The surface covered by the binder combined a partly aromatic helix, hydrophobic strand residues and loops rich in polar and acidic side chains. It belonged to a gamma-glutamylcyclotransferase AIG2-like domain-containing protein from Bacillota, and the sequence used may represent one domain of that protein. The binder was a nanobody (VHH) of 116 residues, numbered sequentially along the chain and not by an antibody scheme. All structures and effects on binding were computed, and are presumably sensible estimates, but none was measured.

Target sequence: MYLNRLFVYGTLLPGLANYDRYLKSCKPKTFPAKAKGVMYHLLQDGYPIVQDGEGEVKGVIFESPELLVILPEIDEIHKFTGVESQSDLIREIRDVTNLETGETVKAHMYLWPPTKAHWLEESAEVIEHGDWLKFLHQKN

Starting nanobody: QLQLVESGGGLVQAGGSMRLSCAASGTIKGYIVGWHRQAPGKQRELVAKIAGKMTYYDDSVKGRFTISRDNTKNTVYLQMNSLKVEDTAVYYCAASGLLSGSPKYWGQGTQVTVSS

Backbone model:
């Protein structure tokens, strides 16, 4: 089954270089969106990740019929191999709320592996409001 | 810019013990600090890593090696017990983030030679 939606919340957001590099050429539909989870900024890597939890994450739904074709490349930049123990991030299908329509839809989403939760304690900063771009502006 | 300097290597008989030190020029908080080793003709491989109270060991050294950290000295140690000839390598200290890829900083390495 091929799902044509990806929820992005970090370096793949519209307006950032990785969107231009990997996603823009697909001419996708994009929608402001939110998903359940707890966002962290990885202090030394400089990227956000999301761990399962009761928080809220702000992001964008990327929707394109071409998603299937590019998804292996997107998996590569997240180091998702299909095996959790051999991956940096895992990709799962999650419920995401489209903020334009209020509807909940399924989308691919990259998540921090639960088996690596303990490594976040000293190496990550929680972003309680779940908005990575806002967090980056606040650090200026 | 974090500078890492290893010390403590040398020659040791099989079954012996050795402690390596990795002194950092600044705070190691927020980094994963690891020991890697490279035997002749082989690729560099992770041996152990530490962040906070969390540790990881390669299966080949588990139960024999212990990684530890002294935050007041910004120093990470590798205690190596029950050494085997197969442990012979140059040991490198490295500091990285949580995602895989090349560590940000490497030390110069210290030679460990285990004789039978």
């Amino acid at each position: 089954m091929y799902l044509n939606r990806l929820f992005v919340y970090g370096t793949l957001l519209p307006g950032l270089a990785n969107y231009d590099r990997y996603l823009k050429s697909c001419k996708p539909k994009t929608f402001p969106a939110k998903a359940k989870g707890v966002m962290y900024h990885l202090l030394q890597d400089g990227y956000p990740i999301v761990q399962d939890g009761e928080g809220e994450v702000k992001g964008v739904i990327f929707e394109s019929p071409e998603l299937l074709v590019i998804l292996p490349e997107i998996d590569e930049i997240h180091k998702f191999t299909g095996v959790e123990s051999q991956s940096d991030l895992i990709r799962e299908i999650r419920d995401v709320t489209n903020l334009e329509t209020g509807e909940t839809v399924k989308a691919h989403m990259y998540l921090w592996p639960p088996t690596k939760a303990h490594w976040l304690e000293e190496s990550a900063e929680v972003i309680e409001h779940g908005d990575w771009l806002k967090f980056l502006h606040q650090k200026n | 810019q974090l500078q890492l300097v290893e010390s403590g290597g040398g020659l040791v008989q099989a079954g012996g013990s050795m402690r390596l030190s990795c002194a950092a020029s600044g705070t190691i908080k927020g980094y994963i600090v690891g020991w890697h080793r490279q035997a002749p003709g082989k690729q560099r491989e992770l041996v152990a890593k530490i962040a906070g109270k969390m540790t990881y060991y390669d299966d080949s050294v588990k139960g024999r090696f212990t990684i530890s950290r002294d935050n007041t000295k910004n120093t990470v140690y590798l205690q190596m017990n029950s050494l085997k000839v197969e442990d012979t390598a140059v040991y490198y200290c490295a500091a990285s983030g949580l995602l895989s890829g090349s560590p940000k900083y490497w030390g110069q390495g210290t030679q460990v030679t285990v004789s039978s």

On the target helix, W119 lay against binder residues I32, K49, A51, M54, Y56 and L98, while target E122 formed a salt bridge with the binder's framework residue R69. From CDR3, L98 and L99 covered target L42 and made backbone hydrogen bonds to target D45. In the target loops, Q44 was held by binder Y31 and K104, and D88 by binder S100. This design was the first baseline, the running best from which each variant was made and against which it was ranked.

In round 1, with K49→L in place, predicted binding fell sharply. This CDR2 lysine had rested against target W119, and the leucine variant could not be placed reliably on the target. Lysine can lay its long chain and charged tip along an indole ring, so a shorter, branched side chain may have been a poor substitute despite being hydrophobic.

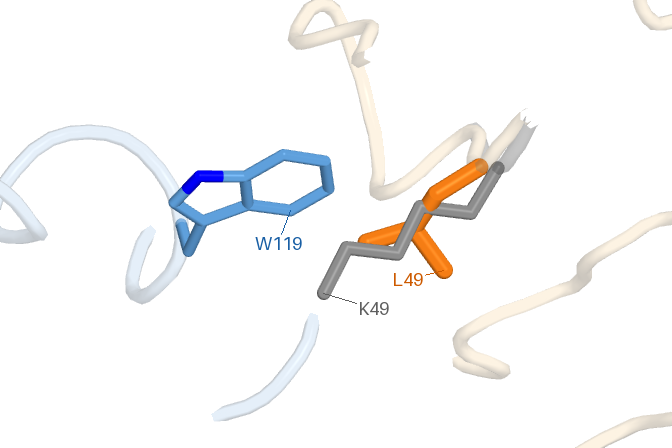
K49→L overlaid on the baseline pose, with the old side chain in gray, the new one in orange and target W119 in blue. Only one of the repeated predictions is pictured each time, with dashes for its possible hydrogen bonds; only those that persist from model to model count as bonds in the text.

Under G52→A in round 2, the modelled interaction was essentially undisturbed. The CDR2 glycine's backbone hydrogen bond to target E122 gave way to alanine packing against target E121 and E122, and binder K29 also came to rest on E122. These changes may have offset one another, and the edit was not kept.

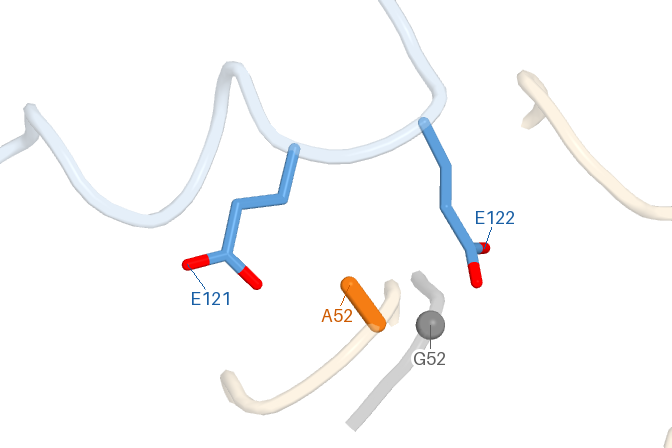
G52→A beside target E121 and E122.

Round 3 made another change to CDR2, M54→F, and the predicted outcome was no appreciable change. Phenylalanine lay against target H118 and W119 just as methionine had, suggesting that either large nonpolar side chain could cover this part of the helix. The baseline retained methionine.

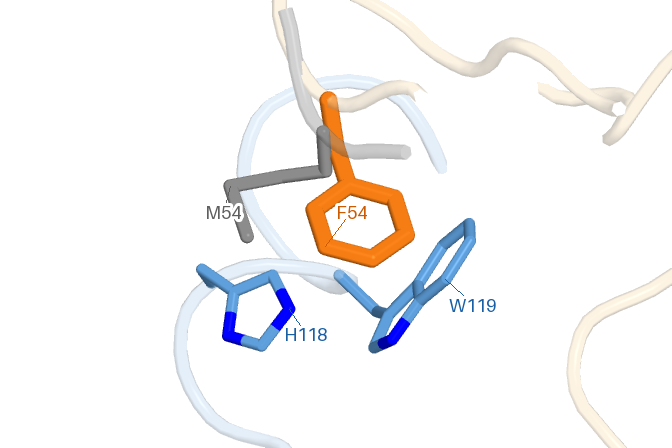
M54→F with target H118 and W119.

With L98→V in round 4, computed binding stayed about level. Valine preserved this CDR3 position's packing against target L42 and W112 and its backbone hydrogen bond to D45, but no longer reached W119, L120 or S123. The reach to the helix therefore seemed dispensable, although leucine remained in the baseline.

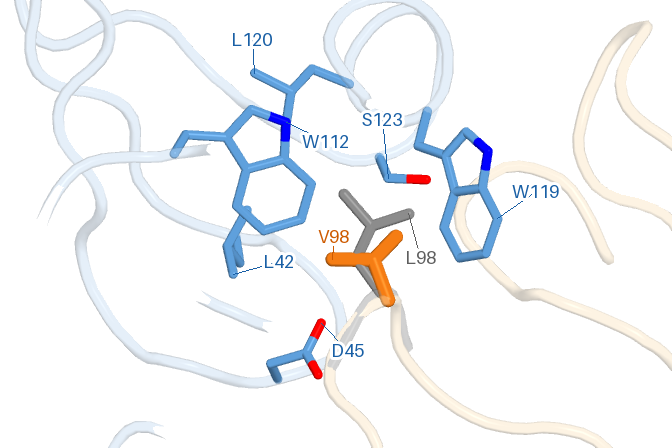
L98→V among target L42, D45, W112, W119, L120 and S123.

Due to G52→R in round 5, the predicted interaction was undermined. Arginine kept the backbone hydrogen bond to target E122 and added packing and a salt bridge with it, but binder L98 lost contact with target L42. Accommodating the long side chain may have shifted the nanobody, at a cost that the charge pair did not repay.

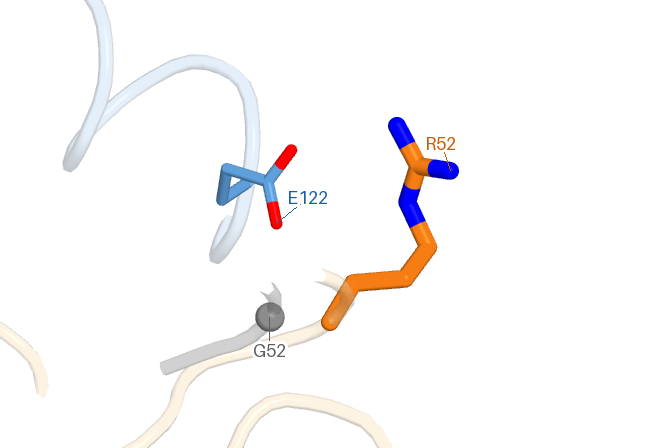
G52→R next to target E122.

Round 6 introduced L98→H/S100→Y into CDR3, and the outcome for predicted binding was a steep decline. Leucine had occupied the hydrophobic patch around target L42 and W112, and serine had hydrogen-bonded to target D88. No dependable pose emerged for the variant. A polar ring on the patch or a bulky one beside the aspartate could each have been responsible.

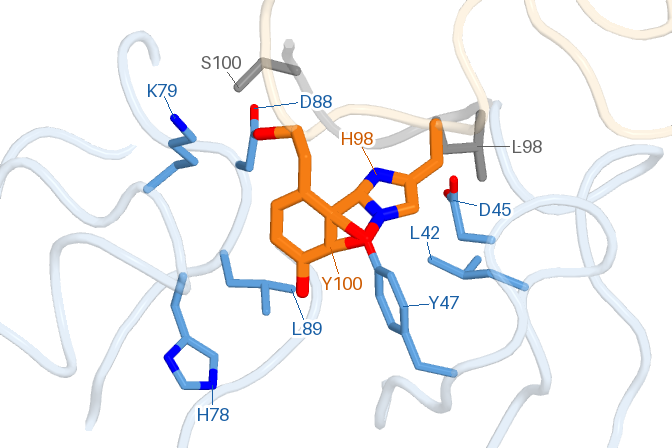
L98→H/S100→Y with target L42, D45, Y47, H78, K79, D88 and L89.

With G97→E in round 7, modelled binding dropped steeply. This CDR3 glycine had only grazed target Q44 and D45, yet its replacement left the binding mode uncertain. Glutamate plausibly brought bulk and negative charge too near D45, or prevented a loop conformation available to glycine.

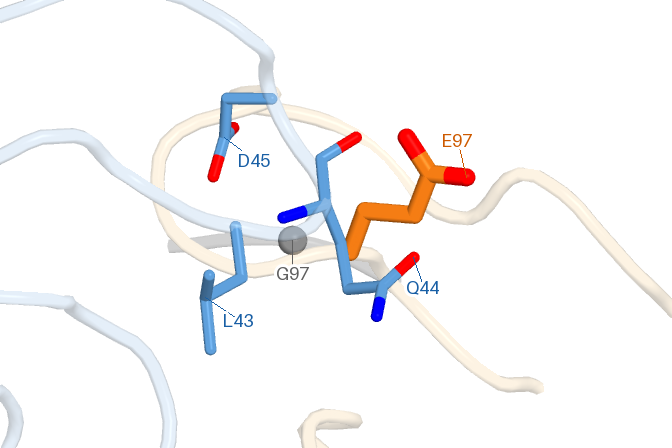
G97→E overlaid on the baseline pose near target L43, Q44 and D45.

Owing to G30→P/K104→S in round 8, the computed interaction was weakened. G30 in CDR1 had lain at the fringe of target Q44, E122 and S123, and K104 in CDR3 had hydrogen-bonded to the Q44 backbone. The new contacts could not be assigned with confidence. Proline may have constrained CDR1, and serine may have been too short to reach Q44, but the effects were not separated.

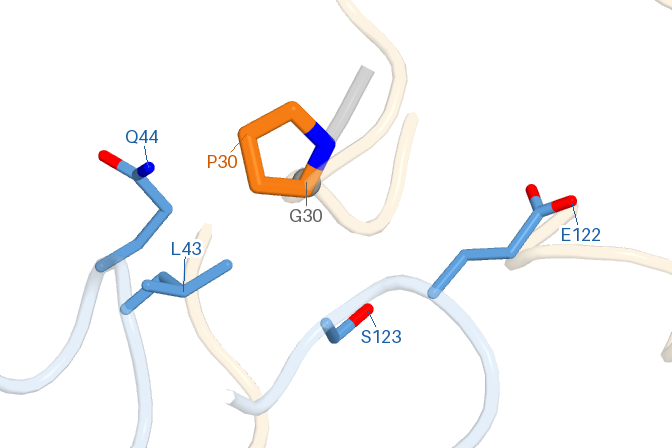
G30→P with target L43, Q44, E122 and S123.

The edit in round 9 was Y31→E, and the result was a large decline in expected binding. The CDR1 tyrosine had both packed against target Q44 and hydrogen-bonded to it, whereas the variant had no well-defined placement. Glutamate can accept a hydrogen bond from glutamine, so the missing ring or the added charge seemed a likelier cause than a lack of polar atoms.

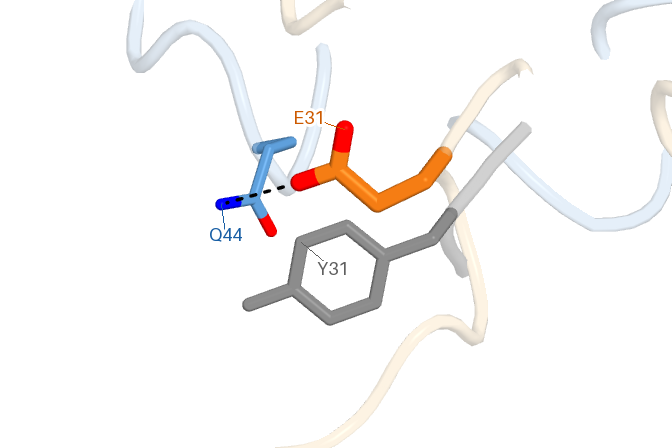
Y31→E beside target Q44.

With S100→H in place in round 10, predicted binding fell. The backbone hydrogen bond to target D88 survived, but the bond from the serine side chain was replaced by simple packing. A small hydroxyl donor appeared to suit the carboxylate better than an imidazole ring did.

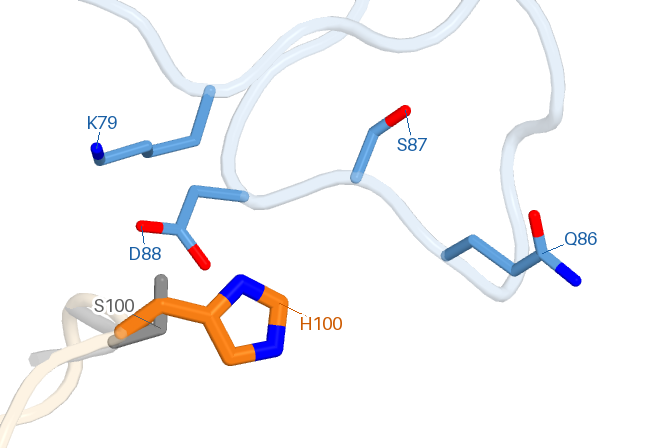
S100→H with target K79, Q86, S87 and D88.

Due to G52→K in round 11, the modelled interaction was weakened. Lysine kept the backbone hydrogen bond to target E122 and packed against it. New backbone hydrogen bonds linked binder K53 and M54 to E122 and binder K29 to target Q44, but the salt bridge from binder R69 to E122 disappeared. As with arginine, a long basic residue here seemed to gain contacts at the expense of an existing one.

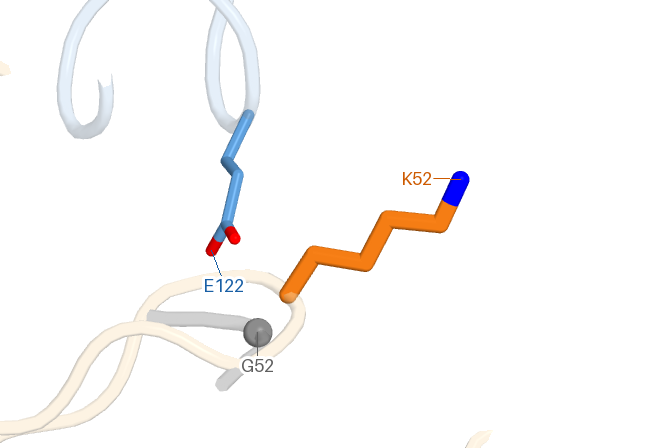
G52→K next to target E122.

Round 12 changed CDR1 and CDR2 together through G30→E/A51→G, and predicted binding declined severely. Binder A51 had packed against target W119, while G30 had sat loosely near target Q44, E122 and S123. The variant gave no trustworthy complex. Repulsion between the new glutamate and E122 was one possible cause, although this round alone could not apportion the loss.

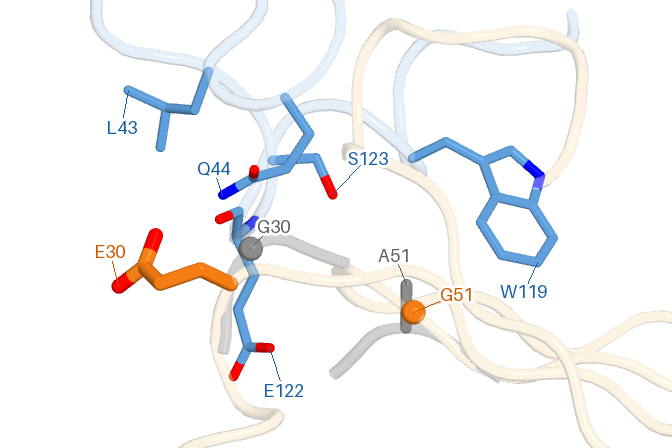
G30→E/A51→G overlaid on the baseline pose with target L43, Q44, W119, E122 and S123.

With Y31→T/L99→R in round 13, computed binding fell far below the baseline. The edits removed the ring that had covered target Q44 and the CDR3 leucine that had lain against target L42, D45, Y47 and D88, and the variant's position was unresolved. Either loss might have sufficed, and any attraction between arginine and the nearby aspartates evidently did not rescue the pair.

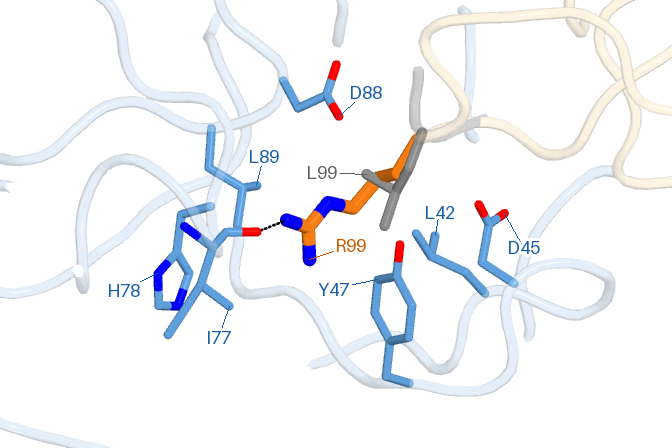
L99→R among target L42, D45, Y47, I77, H78, D88 and L89.

As a result of L98→Q in round 14, the predicted interaction was badly undermined. Leucine had bridged target L42, W112 and the helix, and with glutamine no credible arrangement was found. Since valine had been tolerated, nonpolar character seemed to matter more here than length, a reading also consistent with the histidine-containing variant of round 6.

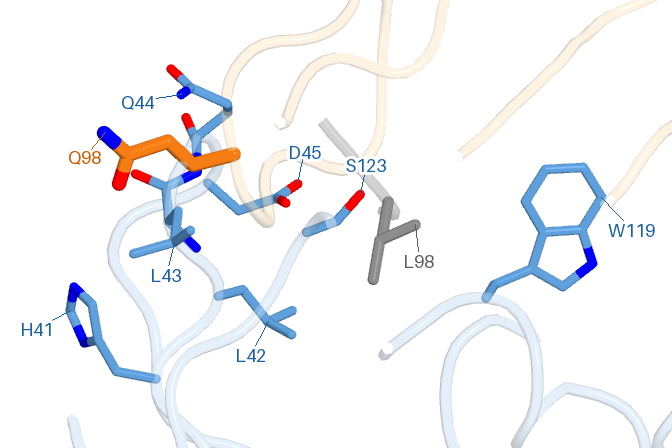
L98→Q overlaid on the baseline pose with target H41, L42, L43, Q44, D45, W119 and S123.

Round 15 applied G30→T/S96→A to the still unchanged starting design, and the outcome for predicted binding was an improvement. Where glycine had made only glancing contact, threonine packed against target L43, hydrogen-bonded to Q44 and formed a backbone hydrogen bond to S123. Binder position 96, in CDR3, went from no consistent contact to brushing Q44. Elsewhere, binder K29 settled against target E122, and binder K104 gained a hydrogen bond to the Q44 side chain. Threonine's methyl and hydroxyl groups appeared well matched to this mixed surface, but neither edit was tested alone. Both were carried into the new baseline.

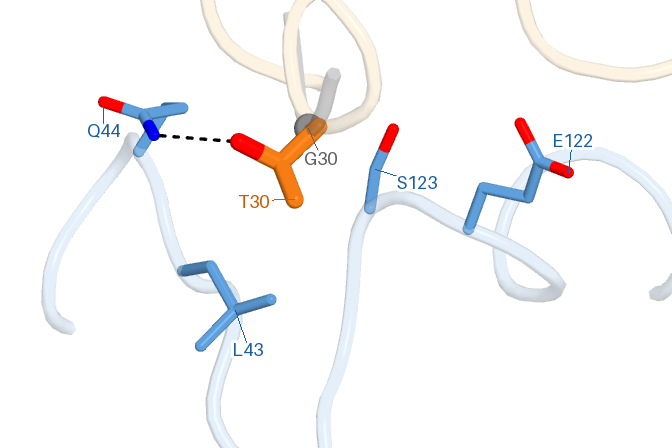
G30→T with target L43, Q44, E122 and S123.

With G52→H/G97→N added in round 16, modelled binding fell sharply. In the new baseline, binder G52 only skimmed target E122, as G97 did target Q44 and D45, and the variant could not be positioned with any certainty. Larger residues had already fared poorly at each site, so crowding or backbone strain at either was plausible. Both glycines were retained.

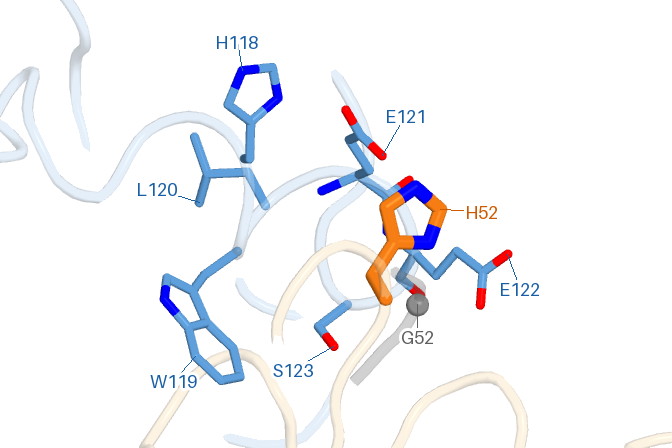
G52→H overlaid on the baseline pose beside target H118, W119, L120, E121, E122 and S123.

Due to Y56→E in round 17, the predicted interaction was reinforced. This CDR2 tyrosine had touched target W119 in the starting design but had no persistent contact in the current baseline, whereas glutamate packed against W119. Its flexible chain may have fitted beside the indole more easily, and no salt bridge to the target appeared that would explain a benefit from its charge. The edit joined the baseline.

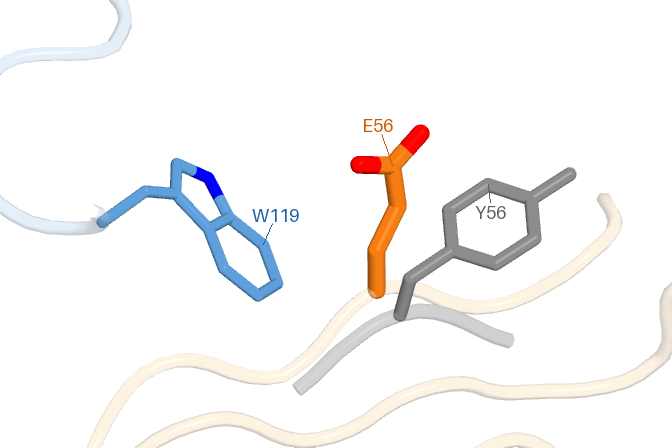
Y56→E beside target W119.

In round 18 the change was A51→G, and the computed outcome was an improvement in binding, so the edit was kept. Alanine had packed against target W119 and glycine scarcely reached it, so the contacts did not explain the gain. The same edit had accompanied G30→E in round 12, which pointed to that glutamate as the cause of the earlier loss, although the two backgrounds differed.

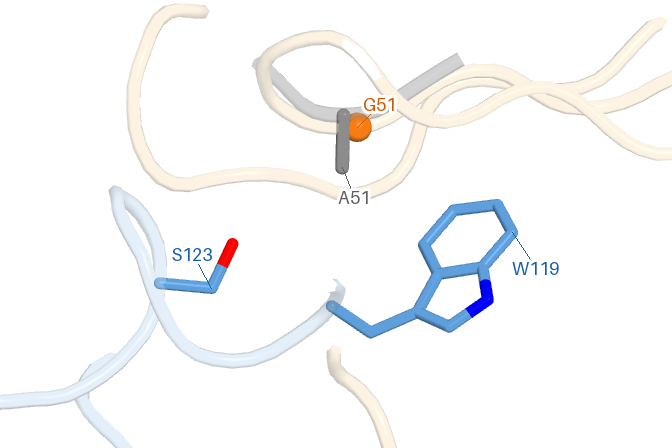
A51→G with target W119 and S123.

The best design of the series thus carried G30→T/A51→G/Y56→E/S96→A. It ranked far above the starting nanobody in predicted binding, and its interface was modelled with confidence.

Final nanobody: QLQLVESGGGLVQAGGSMRLSCAASGTIKTYIVGWHRQAPGKQRELVAKIGGKMTEYDDSVKGRFTISRDNTKNTVYLQMNSLKVEDTAVYYCAAAGLLSGSPKYWGQGTQVTVSS

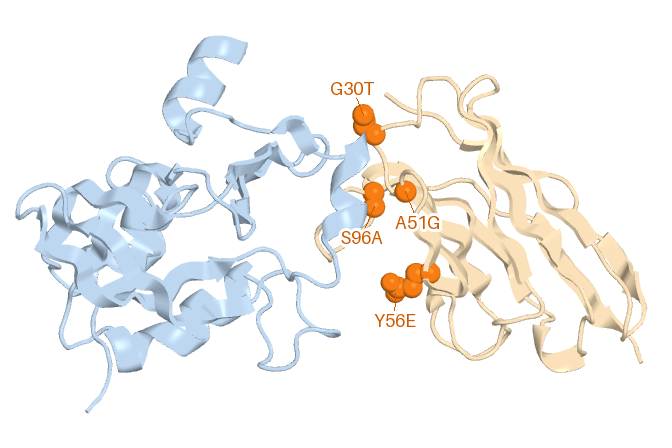
The final complex, with the target in pale blue, the binder in pale orange and the side chains that differ from the start as orange spheres.

Taken together, the predictions favored a binder that met the target's L42, Y47 and W112 patch with nonpolar CDR3 residues: leucine or valine at position 98 and probably leucine at 99, which was changed only in a pair. At the target loops they favored the small hydroxyl of binder S100 against D88, and binder Y31 against Q44, supported by K104 and by T30 in combination with A96. Around target W119, the preferred binder residues were lysine at 49, glycine at 51, methionine or phenylalanine at 54 and glutamate at 56. Binder I32 and R69 also contacted the helix but were never varied.

Position 52 of the binder was best kept small, as glycine or alanine, and position 97 as glycine. The predictions disfavored polar residues at 98, histidine at 100, leucine at 49, and glutamate at 31, 97 and probably 30. They also disfavored long basic side chains at 52, even though the acidic E122 of the target lay within reach.